Side-chain choices in a minibinder against a PadR-family transcription regulator

This site posed the problem of covering a broad, largely nonpolar surface spread over several helices while accommodating the charged groups beside it. Burying nonpolar side chains generally favors binding, but taking water away from a charge is costly unless a partner replaces it. The target was a transcription regulator PadR N-terminal domain-containing protein, and the binder was a 77-residue protein with three helices.

Target sequence: MNTQFNKGVIEMCVLALVSQRDHYGYELVETISKKIEISEGTIYPILRRLTSEKFFETYLKESSEGPPRKYYKMTTLGRQQTETMLSAWKKFSKDVNSIIDPKQDMTGGS

Starting binder sequence: SESIEEALERSKRAADRAMETGRSEDIDEGFRLLKEVLRRLAAADPGETARVRREFAEFSLKVAGFFMSYMMRKNAQ

In silico complex, binder last:
């Protein structure tokens, strides 16, 4: 299927990672690309949008080599909405998985 | 009324429309239809619906991120 369906998943990954700690842009590309095929062309538009929507703030941090790095930090609004989204995703994923692999037995036994 | 197979196909068309137009009413409808298929499959006999379950799972994972992203923003505004 085309790449437009994957942007939402990549966005969720970005939100989850930044909610754990601040990241700079290429750090996110590297981290996510280890598990999902992506490019900078996918990540930076997502970062730009999330920042414009006030889910992220940015700041510059000195680098020992080259220009300062731009870090993304989750705002209070971003954190609240990310927690809501991840909870919804977890419930939806659990429901879908239960359909794919329906478990009949009760835990705890007889 | 509509079969689960027909409901899945309608859900796919609604999701395509939602992604094409970006209109909130289209996105709300697309997500509603996706959840309805999930509900019907949860109530159905797994052995009688194995193909539709597999197809739904693949489709839902592909589009769920789009819908979750929208729902997050709807609640923020």

All structures and binding effects described here came from computation rather than experiment. Each variant was made by swapping binder residues in the best design so far, and was then compared with that design.

1. With M19A, in helix 1, predicted affinity rose. Met19 had only grazed target Gln4, whereas alanine rested against target Gln4 and Phe5. Binder Phe66 also gained contacts with those two residues, and binder Leu61 reached target Trp89. The shorter side chain probably let the surfaces settle closer together. The swap was kept.

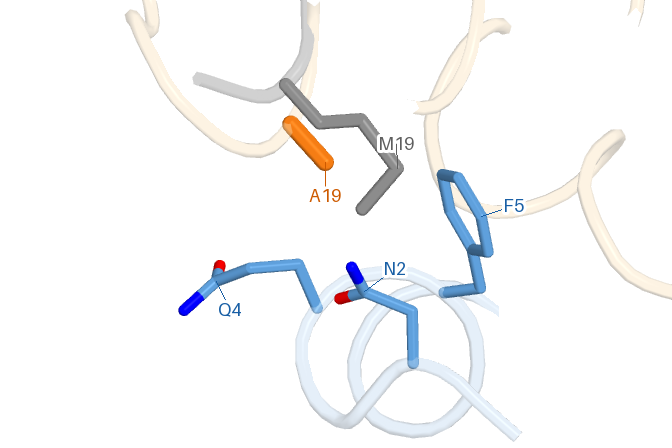
M19A beside target Asn2, Gln4 and Phe5, with the old side chain in gray, the new one in orange and target residues in blue. In every panel, a dashed line is a polar contact in that particular model; the text follows the consensus of the predictions, so the two can differ.

2. S69L, in helix 3, was expected to enhance affinity and was carried forward. Serine had hydrogen-bonded to target Glu11, while leucine lay against target Gly8, Glu11 and Met12. The added nonpolar burial apparently outweighed the loss of both that bond and a contact between binder Arg73 and target Arg49.

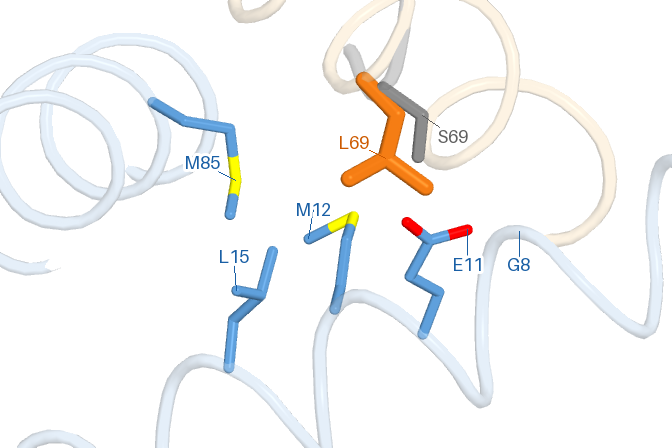
S69L among target Gly8, Glu11, Met12, Leu15 and Met85.

3. Pairing L34M in helix 2 with L61V in helix 3 made predicted affinity fall sharply. Met34 still met target Phe92, but Val61 only brushed target Val9 and Trp89, where leucine had packed against the tryptophan. Binder Ala76 also lost target Phe55. Valine may have been too short, although neither swap was tested alone.

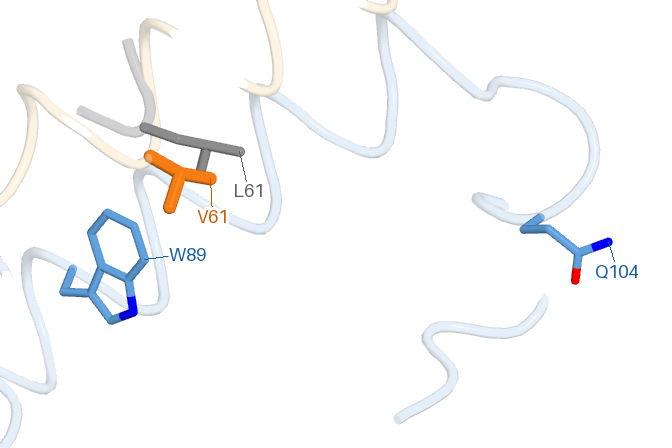
L61V with target Trp89 and Gln104.

4. N75A and A76K, at the end of helix 3, were together expected to reduce affinity greatly. Binder position 75 skimmed target Gln81 before and after. Lys76 retained alanine's contact with target Phe55 but traded packing against Gln81 for a backbone hydrogen bond. Farther away, binder Ala19 lost target Gln4 and binder Leu61 lost target Trp89, suggesting that the whole binder had shifted.

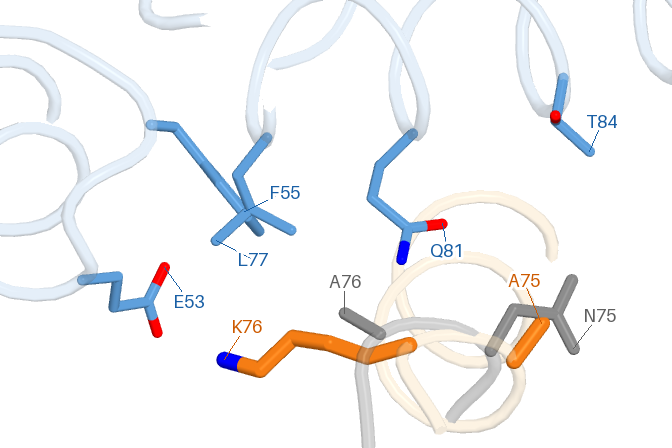
N75A and A76K near target Glu53, Phe55, Leu77, Gln81 and Thr84.

5. M68F, in helix 3, brought a large rise in predicted affinity and was kept. Both side chains touched target Met85, Ala88, Trp89 and Phe92, so new partners did not explain the gain. A rigid ring plausibly filled this aromatic-lined patch better than flexible methionine, and gave up less freedom of motion on binding.

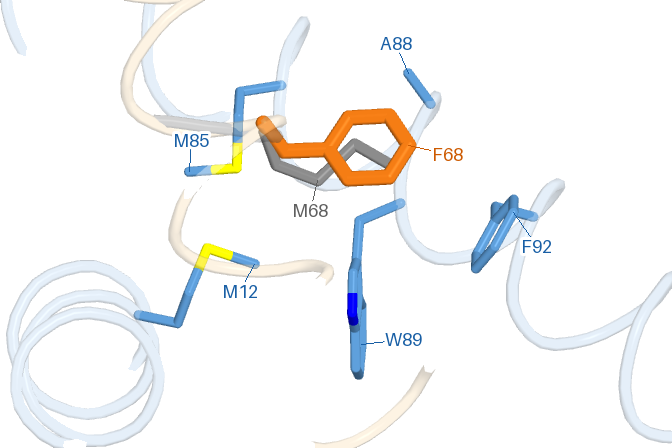
M68F among target Met12, Met85, Ala88, Trp89 and Phe92.

6. After L41Q, in helix 2, predicted affinity fell steeply. Leucine had rested on target Ile99, and the variant could not be placed reliably on the target. A polar amide was probably a poor partner for isoleucine, which offers no side-chain hydrogen bonds in exchange for displaced water.

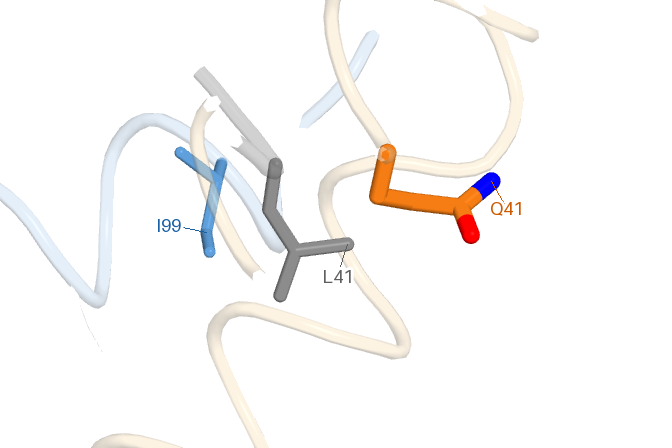
L41Q beside target Ile99, with the variant laid onto the earlier design's pose.

7. The combination of A19V in helix 1 and A42E in helix 2 was expected to reduce affinity severely. Ala19 had fitted against target Gln4 and Phe5, and Ala42 had lightly touched target Ile99. No trustworthy binding arrangement emerged. Crowding by valine or a charge beside the isoleucine could each have contributed.

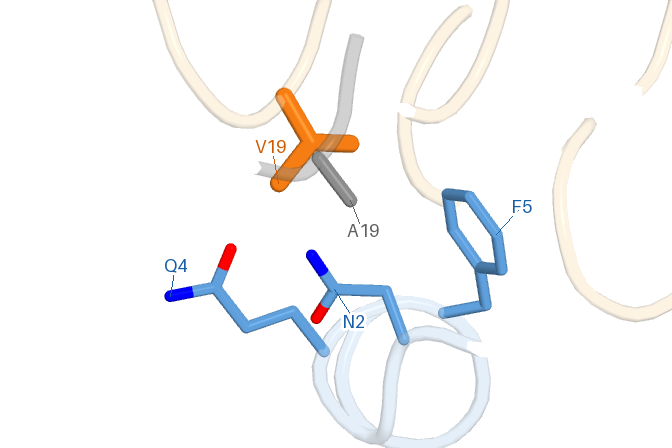
A19V with target Asn2, Gln4 and Phe5.

8. When A15V in helix 1 accompanied F68M, predicted affinity fell a long way. Ala15 had just reached target Phe5, and Phe68 had occupied the patch around target Trp89 and Phe92. The new contacts were too uncertain to describe. Undoing the swap from variant 5 probably cost something, but valine's share remained unknown.

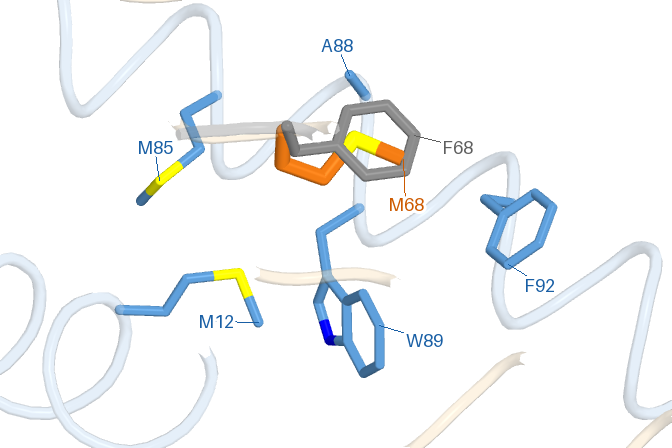
F68M among target Met12, Met85, Ala88, Trp89 and Phe92.

9. F66L, in helix 3, was expected to reduce affinity markedly. The ring had covered target Gln4 and Phe5, and without it the complex could not be modelled with confidence. Since leucine is also nonpolar, the size or flat aromatic face of phenylalanine seemed to matter here.

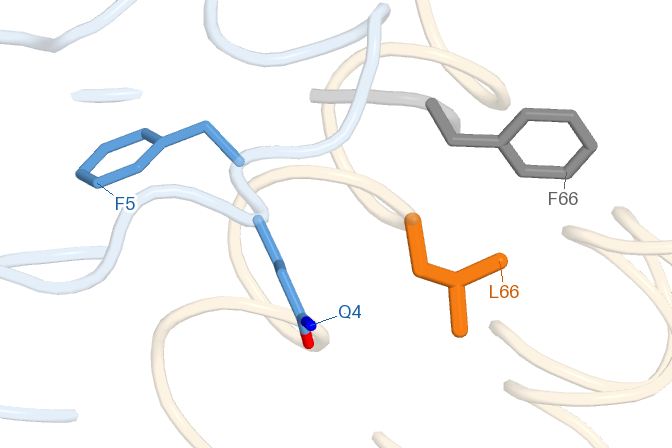
F66L next to target Gln4 and Phe5.

10. F68M with Y70W, both in helix 3, produced a large fall in predicted affinity. Met68 kept target Met85, Ala88 and Trp89 but lost Phe92, and binder Ala19 lost target Gln4. Neither residue at binder position 70 contacted the target consistently. Variant 5 pointed to the missing phenylalanine as a likely cause, without ruling out an effect of tryptophan.

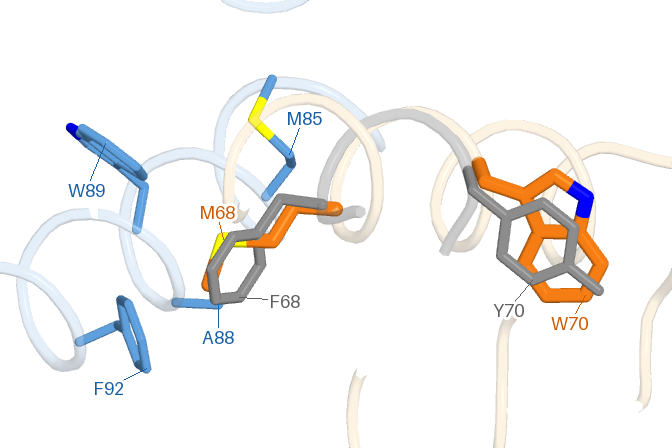
F68M and Y70W with target Met85, Ala88, Trp89 and Phe92.

11. With A15T in helix 1 and R53P in helix 3, predicted affinity fell sharply. Ala15 had grazed target Phe5, while Arg53 had leaned on target Ile99 and hydrogen-bonded to its backbone. The variant had no dependable placement. Proline cannot donate that bond and may have distorted the helix here, but threonine's effect was not separated.

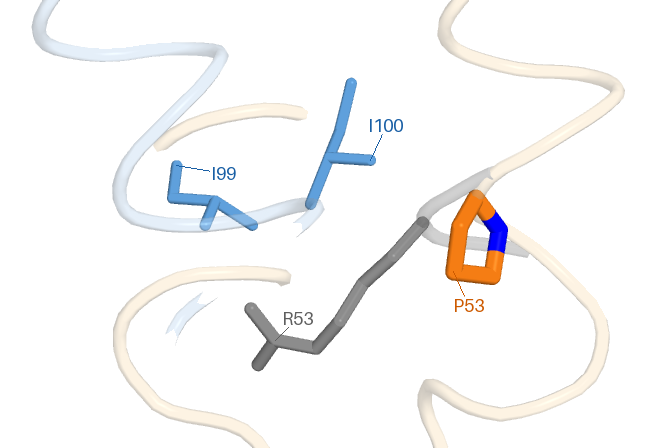
R53P beside target Ile99 and Ile100.

12. G65T, in helix 3, was expected to reduce affinity. Glycine had scarcely met target Gly8 and Met12. Threonine pressed against target Gly8, Val9, Met12 and Trp89 and hydrogen-bonded to the Val9 backbone. However, binder Ala19, Leu69 and Arg73 lost their packing with target Gln4, Met12 and Arg49, respectively. The local gains may have come at the expense of the wider fit.

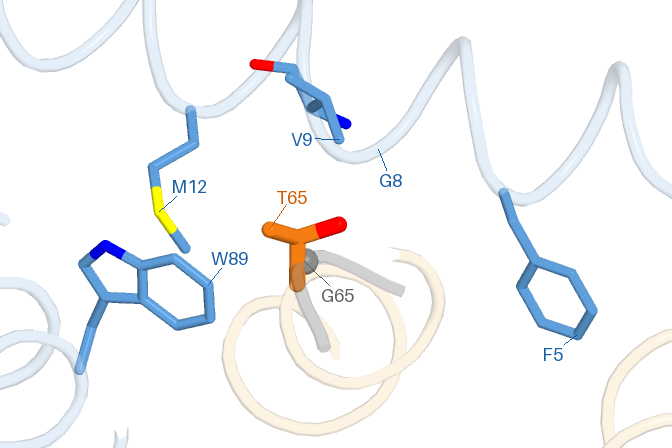
G65T among target Phe5, Gly8, Val9, Met12 and Trp89.

13. S60A and M71Q were made together in helix 3, and predicted affinity rose. Ala60 kept serine's contact with target Phe92 and added target Val96, while binder position 71 had no lasting target contact either way. Removing a hydroxyl from nonpolar surroundings was a plausible benefit, though not an isolated one. Both swaps were kept.

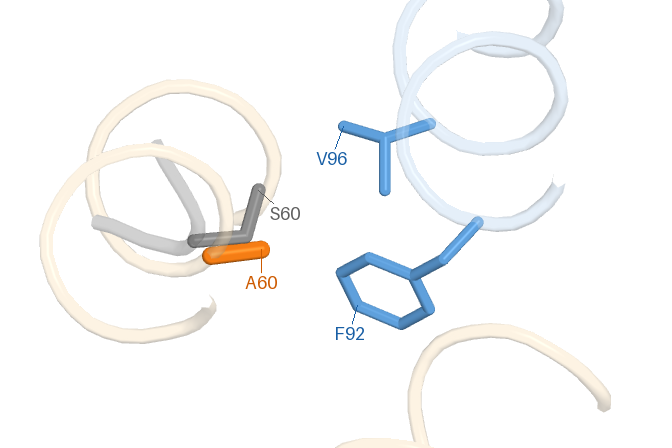
S60A beside target Phe92 and Val96.

14. E58P, in helix 3, left predicted affinity about the same. Neither glutamate nor proline engaged the target steadily. Proline often disrupts helices but appeared to be tolerated at this position. The best design so far retained Glu58.

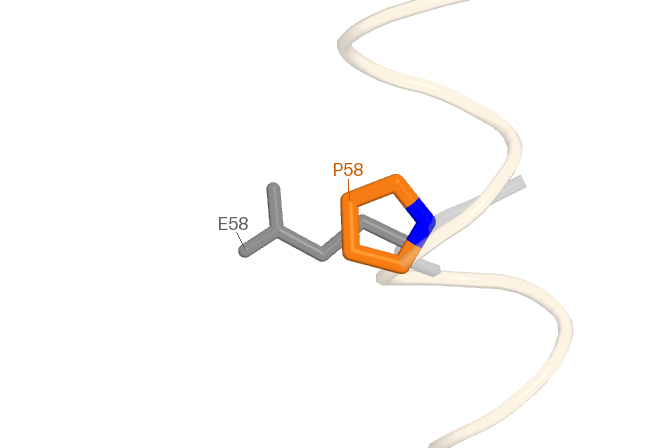
E58P, with no target residue near enough to be drawn.

15. Y70H was expected to make little difference to affinity and was not adopted. Histidine, like tyrosine, found no regular partner on the target, which suggested that this helix 3 position contributed little to the interface.

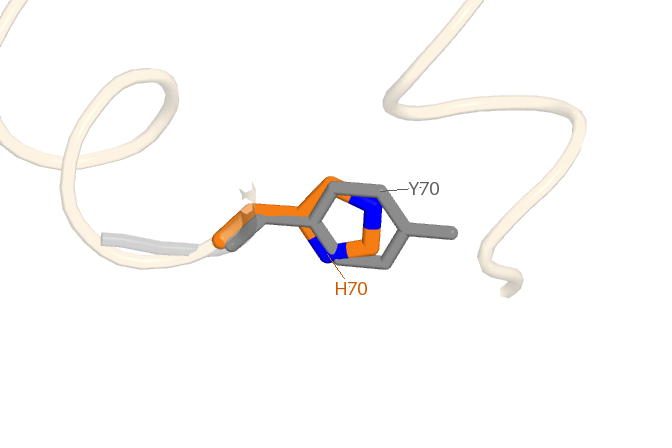
Y70H, with no target residue within drawing range.

16. For F66N combined with R73K, both in helix 3, predicted affinity fell greatly. Phe66 had covered target Gln4 and Phe5. Arg73 had formed salt bridges with target Glu11 and Glu53, despite lying against the like-charged target Arg49. No reliable complex was obtained. Given variant 9, losing the ring probably hurt, and whether lysine could replace arginine remained open.

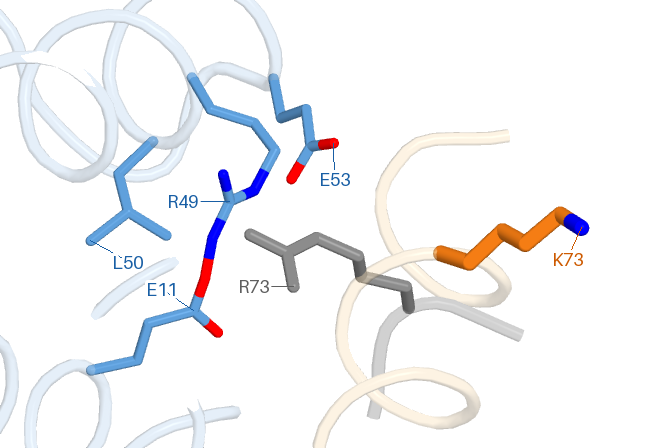
R73K among target Glu11, Arg49, Leu50 and Glu53.

17. D16T in helix 1 and L69I in helix 3 left predicted affinity essentially unchanged. Thr16 kept a faint contact with target Phe5 and lost one with target Asn2. Ile69 held target Glu11 and Met12 but gave up Gly8. Either nonpolar isomer seemed adequate there, and neither swap was kept.

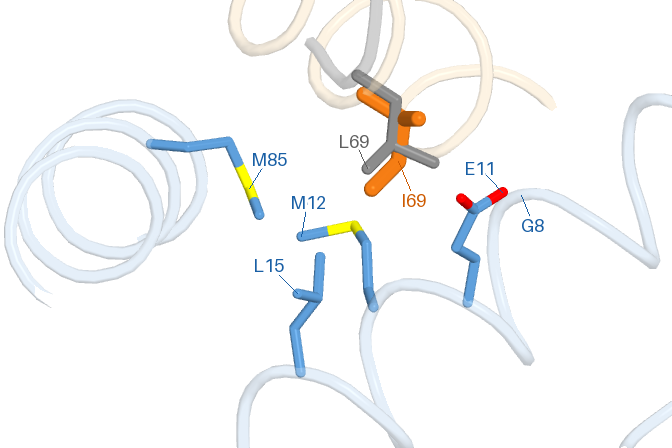
L69I with target Gly8, Glu11, Met12, Leu15 and Met85.

18. V52L and G65P, both in helix 3, were expected to enhance affinity and were carried forward. Binder position 52 had no steady target partner before or after. Glycine had only skimmed target Gly8, Met12 and Trp89, whereas Pro65 nestled against Gly8, Val9 and Met12, although binder Leu69 lost Met12. Proline's compact nonpolar ring may have fitted better than threonine's branched, polar side chain, but Leu52 could also have helped within the binder.

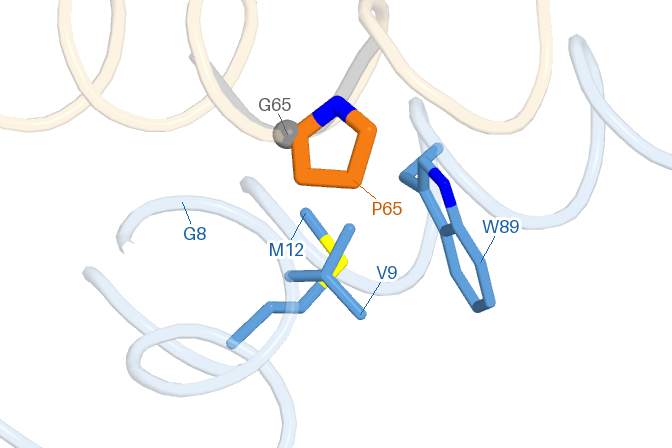
G65P among target Gly8, Val9, Met12 and Trp89.

19. With R53H and F68Y, both in helix 3, predicted affinity held roughly level. His53 stayed against target Ile99 without arginine's hydrogen bond to its backbone, and Tyr68 preserved the contacts with target Met85, Ala88, Trp89 and Phe92. Unless the swaps offset each other, that bond was dispensable and either ring served. Neither was adopted.

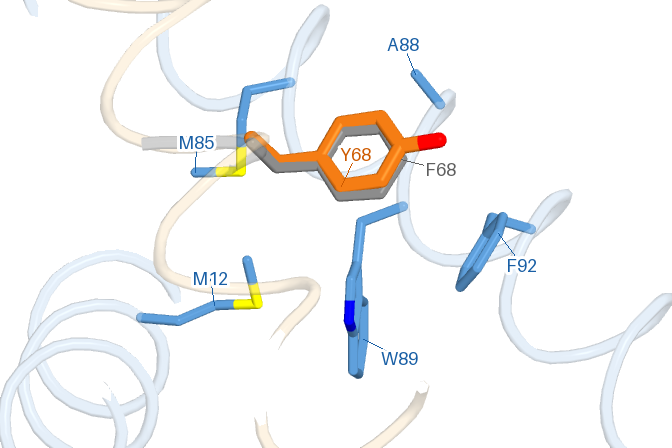
F68Y among target Met12, Met85, Ala88, Trp89 and Phe92.

The best design overall was variant 18, which carried M19A, V52L, S60A, G65P, M68F, S69L and M71Q. Its predicted affinity was far above that of the start, and its interface was modelled with confidence.

Final binder sequence: SESIEEALERSKRAADRAAETGRSEDIDEGFRLLKEVLRRLAAADPGETARLRREFAEFALKVAPFFFLYQMRKNAQ

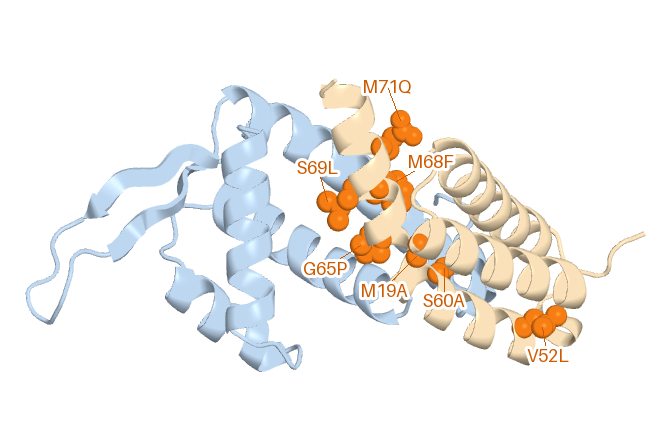
The whole final complex, with the target in pale blue, the binder in pale orange and side chains that differ from the start as orange spheres.

The predictions favored a closely fitted nonpolar face built mainly on binder helix 3. Its best-supported features were an aromatic ring at position 68 against target Trp89 and Phe92, Phe66 against target Gln4 and Phe5, and leucine or perhaps isoleucine at position 69 near target Glu11. The other binder helices supplied a small Ala19 beside target Phe5 and a nonpolar Leu41 on target Ile99. Compact, nonpolar binder Ala60 and Pro65 were also favored, though each arrived with a second swap. Binder Leu34, Leu38, Leu61 and Met72 extended the packing, and Arg73 paired with target Glu11 and Glu53, but none was tested alone.

The predictions argued against giving up either ring at binder positions 66 and 68, enlarging position 19, or placing glutamine at 41 or threonine at 65. They also disfavored the paired changes at binder positions 34 and 61 and at 75 and 76. Added contacts or hydrogen bonds did not by themselves ensure higher predicted affinity, and the favored side chains tended to suit their own patch while leaving most of the interface in place.